# Designing a minibinder against an isochorismatase-like domain-containing protein

The target is an isochorismatase-like domain-containing protein from *Secundilactobacillus paracollinoides*.

Target sequence: MPYQSTPWQLVAKLHVSSTDHRVRKTHADSFYKTDLAAILDELTISDIEICGAEVPFCVDATIKAGFDHGYRIWMVPGAVSMVAKAQPLIPEGTLLTHYARIWRDRFLTYVDE

Starting binder sequence: QPFFRYLTEEEVEEMEELVEEIIEEAGEENFIWVEFDQPRPFDDDDGPVVFFHLIRAFPASMSDEEKEESLSLMRRIVEAMARRQ

All structures and binding outcomes here are computed predictions, not measurements.

## R75V

What does R75V do to binding? Predicted binding is about the same, so the starting design remains the current lead. Arg75, in the binder's second helix, rests against the target's Val76, and the smaller, uncharged valine keeps that contact.

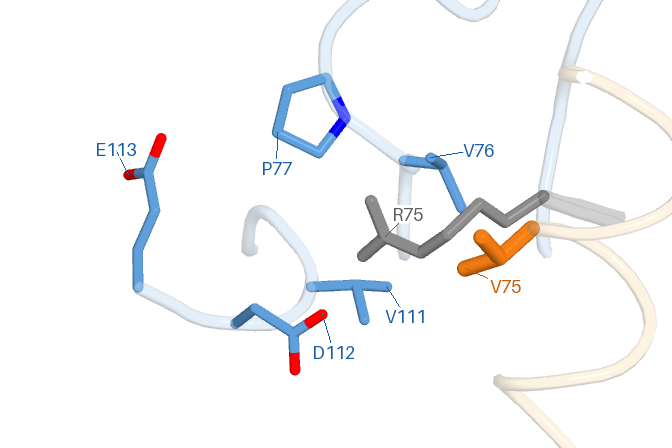
R75V near target Val76, Val111 and Asp112, with the old side chain in gray, the new one in orange and target residues in blue. Only one of the repeated predictions is pictured each time, with dashes for its possible hydrogen bonds; the text counts only contacts that most of the models share.

## E20L

Following E20L, how does the binder compare with the current lead? It is predicted to bind comparably, and the replacement is dropped. Glu20, in the binder's first helix, only grazes target Lys13. Leucine settles against target Leu14, a hydrophobic pairing that brings no evident benefit.

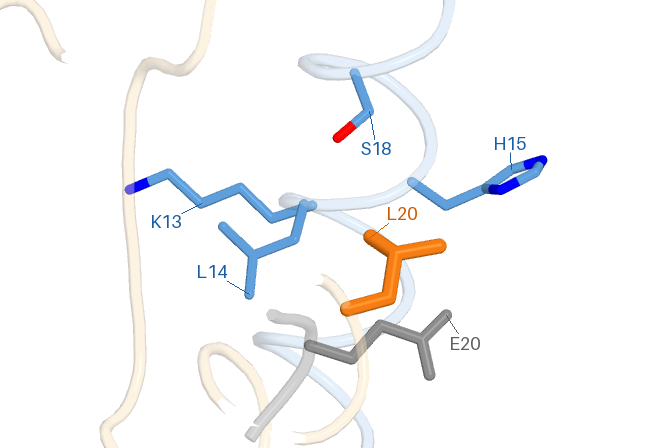
E20L beside target Lys13, Leu14 and His15.

## P2T+E16D

Does P2T+E16D compromise recognition of the target? No, predicted recognition holds steady, and the lead stays. In the binder's opening loop, Pro2 lies against target Gly78, whereas threonine brushes Ser81 and Met82. In the first helix, position 16 leaves target Lys13 for Leu14 and His15, hydrogen bonding to the latter's backbone. The binder shifts, and this helix also gains contacts with target Leu14 and Val16, to no net advantage.

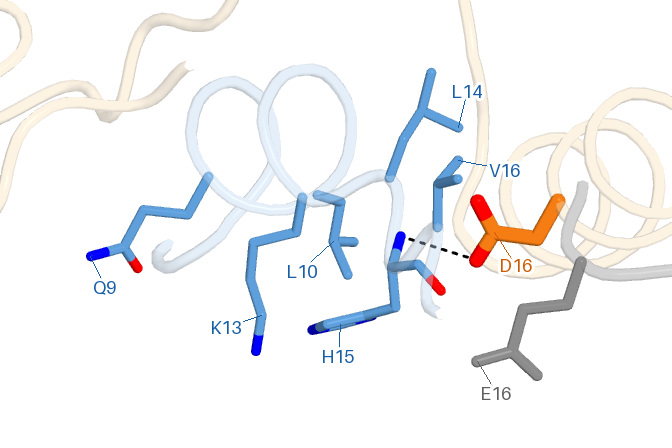
E16D among target Lys13, Leu14, His15 and Val16.

## L54R

How does L54R affect binding? Predicted binding is impaired, and the design is set aside. Leu54, in the binder's second strand, pairs its backbone with that of target Cys51. With arginine, the binder has no reliable placement, so new contacts cannot be read. A long, charged side chain may be hard to accommodate where the strands meet.

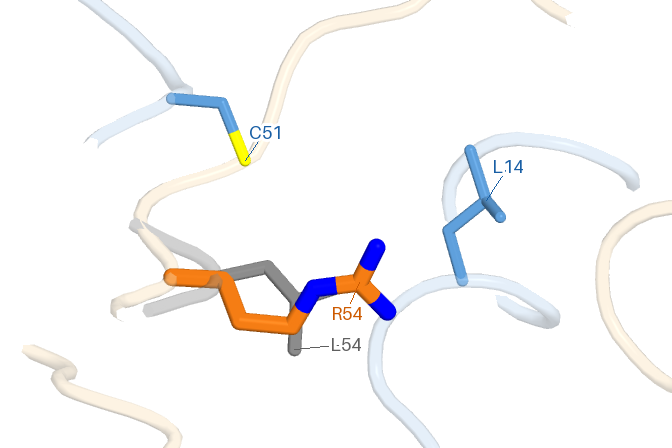
L54R with target Leu14 and Cys51.

## E9L

With E9L, how does the design measure up to the current lead? Its modelled binding is similar, and the lead is unchanged. Glu9, in the binder's first helix, hardly reaches target Thr6, and leucine finds no lasting partner. Binder Ile32 also loses touch with target Leu40, at no apparent cost.

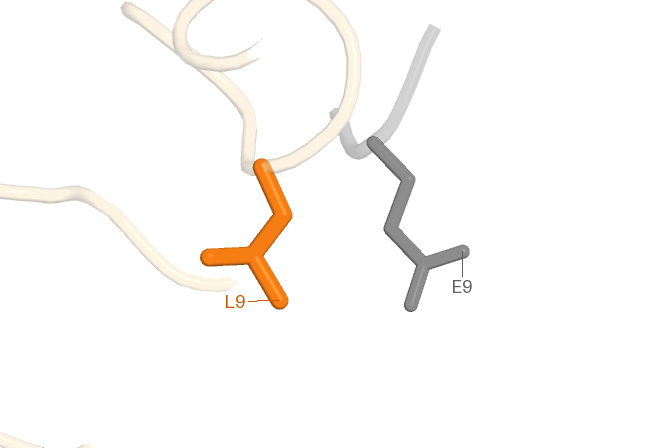
E9L, with the old binder laid onto the new pose and no target residue near enough to draw.

## L71Y

Does L71Y weaken recognition? No, predicted recognition improves, and this design becomes the current lead. Leu71, in the binder's second helix, sits against target Glu49, Trp74 and Val111, and tyrosine keeps the last two. Its ring and polar tip may suit a patch that mixes hydrophobic and charged groups. Elsewhere, binder Glu16 gains a salt bridge to target Arg22, while binder Lys67 loses its hydrogen bond to target Ser46, so the source of the gain is uncertain.

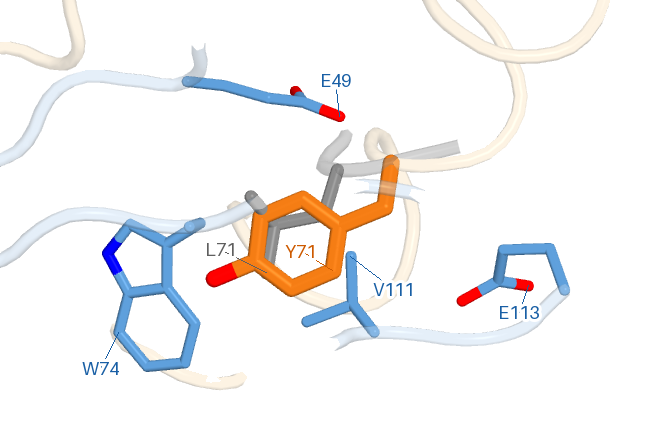
L71Y beside target Glu49, Trp74 and Val111.

## L54E

What is the effect of L54E? Predicted binding is far worse, so Leu54 stays. In the lead, this leucine meets target Cys51 through both its side chain and its backbone. Glutamate leaves the binder without a dependable pose. Since both positive and negative replacements do harm, the likely problem is placing any charge in a spot that suits a hydrophobic group.

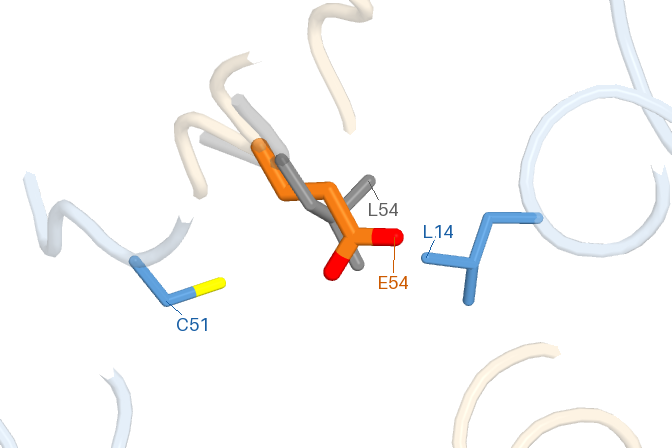
L54E with target Leu14 and Cys51.

## M74Y

After M74Y, how does the binder compare with the current lead? It is predicted to bind worse, and methionine is retained. From the binder's second helix, Met74 reaches target Glu49, Cys51 and Val76, while tyrosine holds only Val76. Binder Phe3 also loses its hydrogen bond to target Ser81, and binder Arg75 comes away from Val76. The rigid, hydroxyl-tipped ring probably fits less well than flexible methionine.

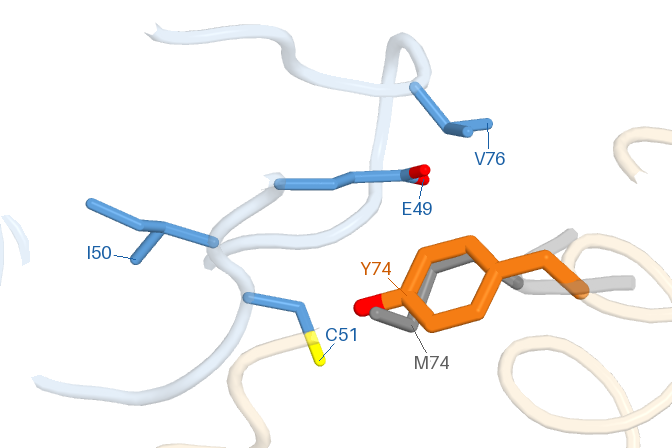
M74Y near target Glu49, Cys51 and Val76.

## R56N+Y71K

Is recognition compromised by R56N+Y71K? No, it is predicted to improve, and both replacements enter the current lead. In the binder's second strand, Asn56 keeps the backbone pairing with target Glu49 and trades arginine's salt bridge to it for a hydrogen bond. Binder Lys71 still lies against target Trp74 and Val111, and now touches Glu49 too.

Lysine may suit this patch because its hydrocarbon stem can cover hydrophobic groups while its charge sits near an acid. The gain comes despite binder Phe3 losing its bond to target Ser81 and binder Ile32 leaving target Ile39 and Leu40. Neither replacement can be credited alone.

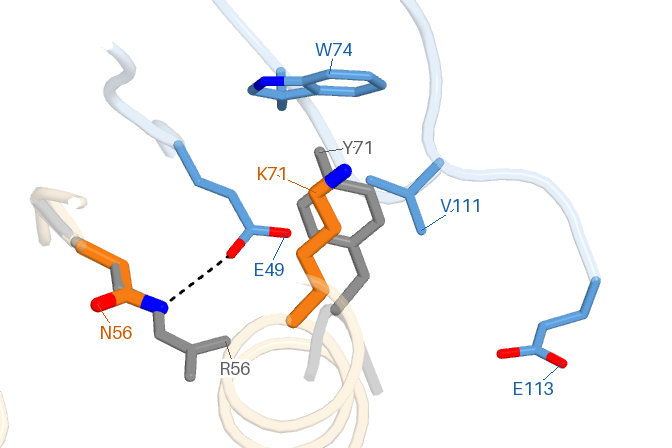
R56N+Y71K with target Glu49, Trp74 and Val111.

## M74F

What happens to binding with M74F? The prediction hardly moves, and Met74 stays. Phenylalanine keeps methionine's contacts with target Glu49 and Cys51 and exchanges Val76 for Ile50. Binder Arg75 gains target Asp112, but binder Lys71 leaves Glu49 and binder Asp37 loses its salt bridge to target Arg24. A ring is therefore tolerated, which suggests that tyrosine's hydroxyl is the trouble in M74Y, although the two designs come from different leads.

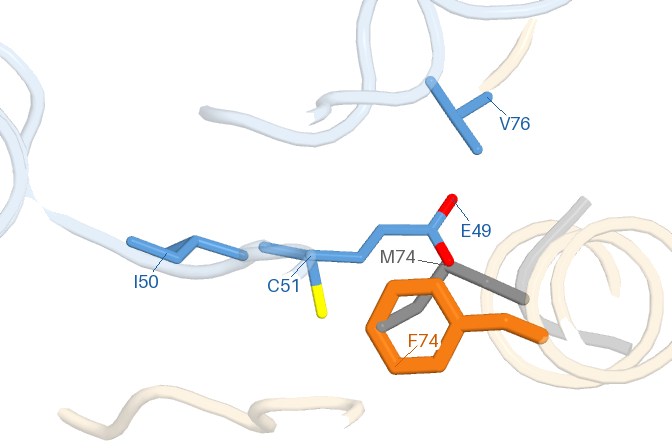
M74F among target Glu49, Ile50, Cys51 and Val76.

## E16D+F52W

Where does E16D+F52W leave the binder relative to the current lead? It is expected to bind about as well, and neither replacement is kept. Binder Asp16 preserves glutamate's salt bridge to target Arg22. In the second strand, Trp52 keeps the backbone bond to target Ala53 and adds contact with Gly52. Binder Phe3 gains target Gly78, while binder Asp37 loses its bridge to target Arg24, so small changes may cancel.

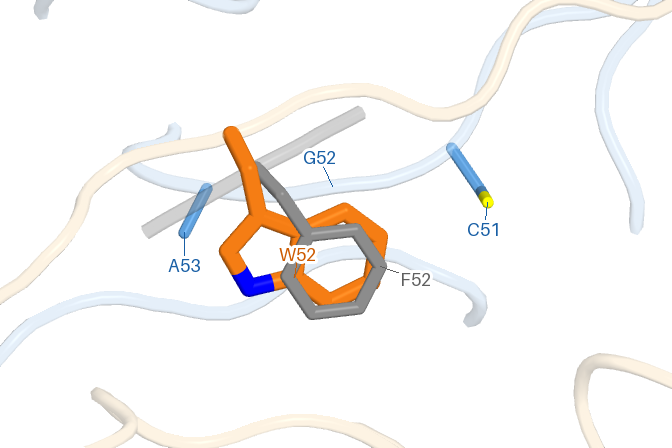
F52W beside target Cys51, Gly52 and Ala53.

## Y6E

Does Y6E hurt recognition? No, modelled recognition is unaffected, and the lead stands. Tyr6, in the binder's opening loop, skims target Met82 and Val83, while glutamate rests on Val83. That such different side chains fare alike suggests this position contributes little.

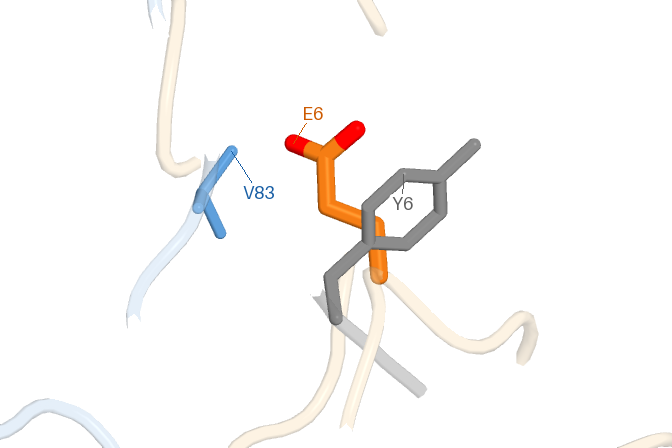
Y6E next to target Val83.

## E35L+N56S

How does binding respond to E35L+N56S? It is essentially unchanged in the prediction, and the pair is not carried forward. In the binder's first strand, Leu35 gives up glutamate's salt bridge to target Arg22 but keeps the backbone bonds to Val23 and Lys25. Binder Ser56 likewise loses the side-chain bond to target Glu49 and keeps the backbone one. Binder Lys67 regains its bond to target Ser46, while binder Phe36 leaves target His27. Backbone pairing seems to matter most at both replaced positions.

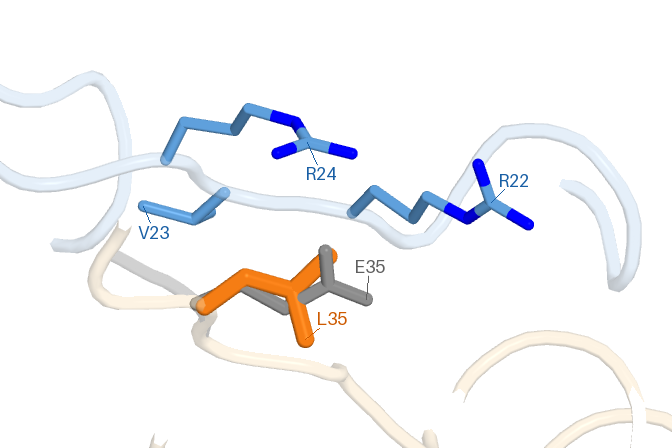
E35L alongside target Arg22, Val23 and Arg24.

## E16N+E35M

Following E16N+E35M, how does the design compare with the current lead? Computed binding is comparable, so the lead stays. Both binder glutamates lose their salt bridges to target Arg22: Asn16 only grazes it, and Met35 retains just the backbone bonds to target Val23 and Lys25. Pairing a charge with Arg22 thus appears dispensable.

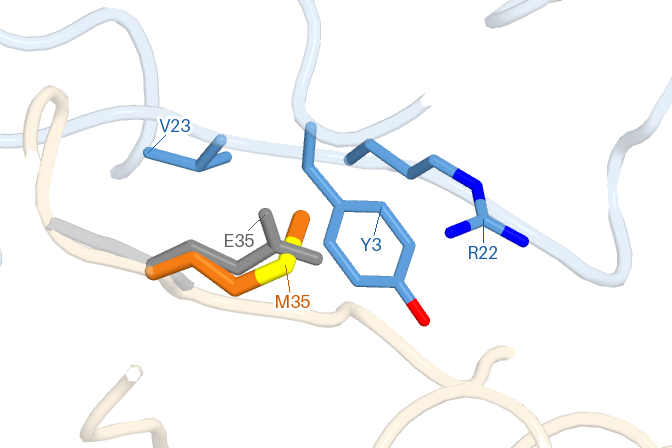
E35M near target Tyr3, Arg22 and Val23.

## A57Y

Does A57Y interfere with recognition? No, predicted recognition is much the same, and alanine is retained. Ala57, in the binder's second strand, touches target Ile45, and tyrosine extends to Leu40 and Leu43 as well. Binder Ile32 and Phe58 gain hydrophobic contacts too. However, binder Phe58 and Ala60 lose backbone bonds to target Ser46 and Thr44, and binder Lys67 loses its salt bridge to target Asp47. The added bulk may gain packing at the expense of strand pairing.

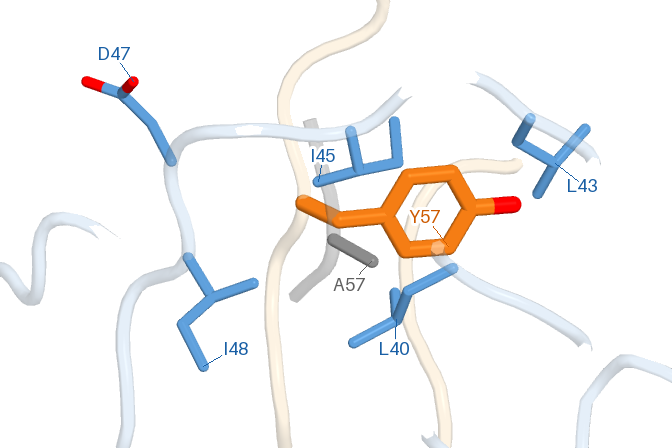
A57Y among target Leu40, Leu43 and Ile45.

## F58M

What does F58M mean for binding? Predicted binding improves, making this design the current lead. In the binder's second strand, methionine keeps phenylalanine's backbone bonds to target Ser46 and Asp47 and still lies against Asp47, but no longer against Glu49. Binder Lys67 recovers its hydrogen bond to Ser46, and binder Phe3 gains target Gly52. A slimmer, flexible side chain may let its neighbours settle better on this acidic stretch.

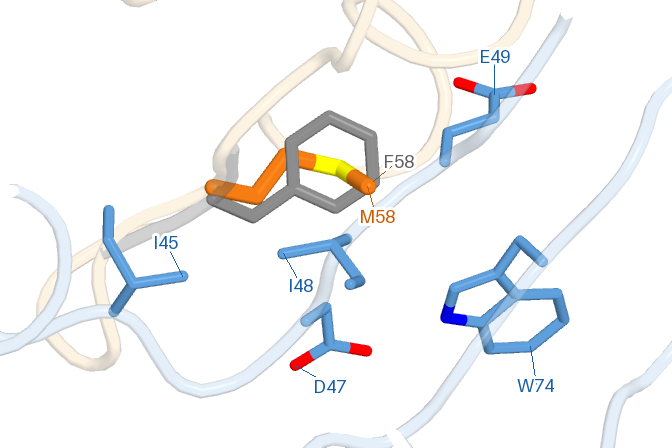
F58M near target Asp47, Glu49 and Trp74.

## F52P

With F52P, how does the binder fare against the current lead? It is predicted to bind comparably, and Phe52 stays. In this lead, binder Phe52 only brushes target Cys51, Gly52 and Ala53, and proline brushes the first two. Binder His53 gains target Thr62, while binder Phe3 and Phe51 lose target Gly52 and Glu54, respectively. Proline often disrupts strands, but there may be little to disturb at this lightly engaged position.

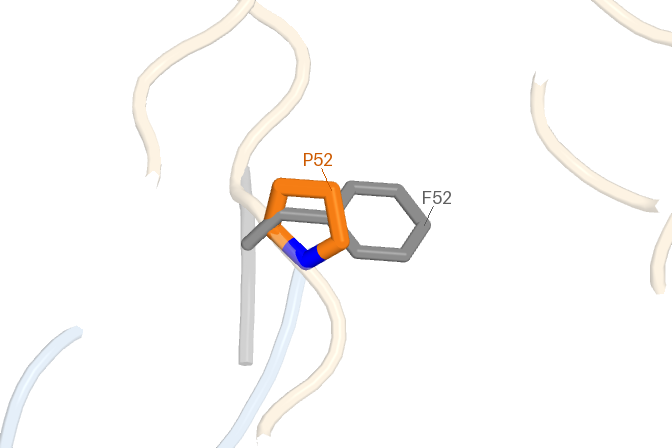
F52P, with no target residue close enough to be shown.

## The final design

The best design overall carries R56N+F58M+L71K relative to the start. It is predicted to bind far better than the starting binder, and its interface is modelled with confidence.

Final sequence: QPFFRYLTEEEVEEMEELVEEIIEEAGEENFIWVEFDQPRPFDDDDGPVVFFHLINAMPASMSDEEKEESKSLMRRIVEAMARRQ

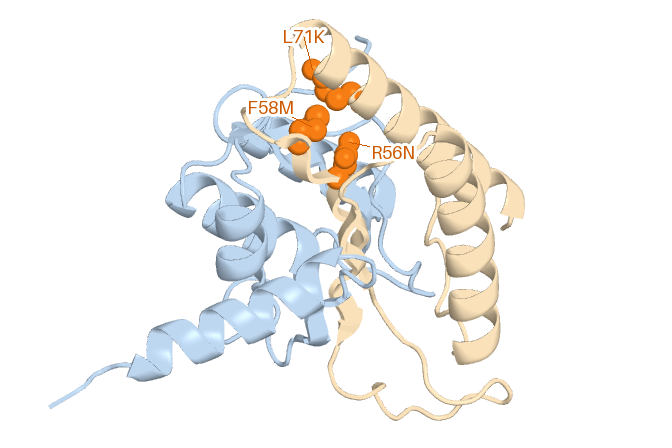
The final complex, with the target in pale blue, the binder in pale orange and the side chains that differ from the start as orange spheres.

## What this target wants from a binder

The predictions favor a binder that pairs its backbone with the target's strands. Binder Trp33, Glu35 and Asp37 bond along target His21 to Lys25, while binder Leu54, Asn56, Met58 and Ala60 follow target Cys51 back to Thr44. Hydrophobic side chains accompany this pairing at binder Ile32, Val34, Phe36 and Ile55, although no replacement tests them.

Among the tested binder positions, the predictions favor hydrophobic leucine at 54, methionine over phenylalanine at 58, and methionine or phenylalanine at 74, against target Cys51. At 71, facing target Trp74 and Val111, tyrosine beats leucine, and lysine does better still when combined with a small polar residue at 56.

The things to avoid are a charge of either sign at binder position 54 and tyrosine at 74. Extra hydrophobic residues on the first helix, more bulk at 52 or 57, and salt bridges to target Arg22 make little difference to predicted binding.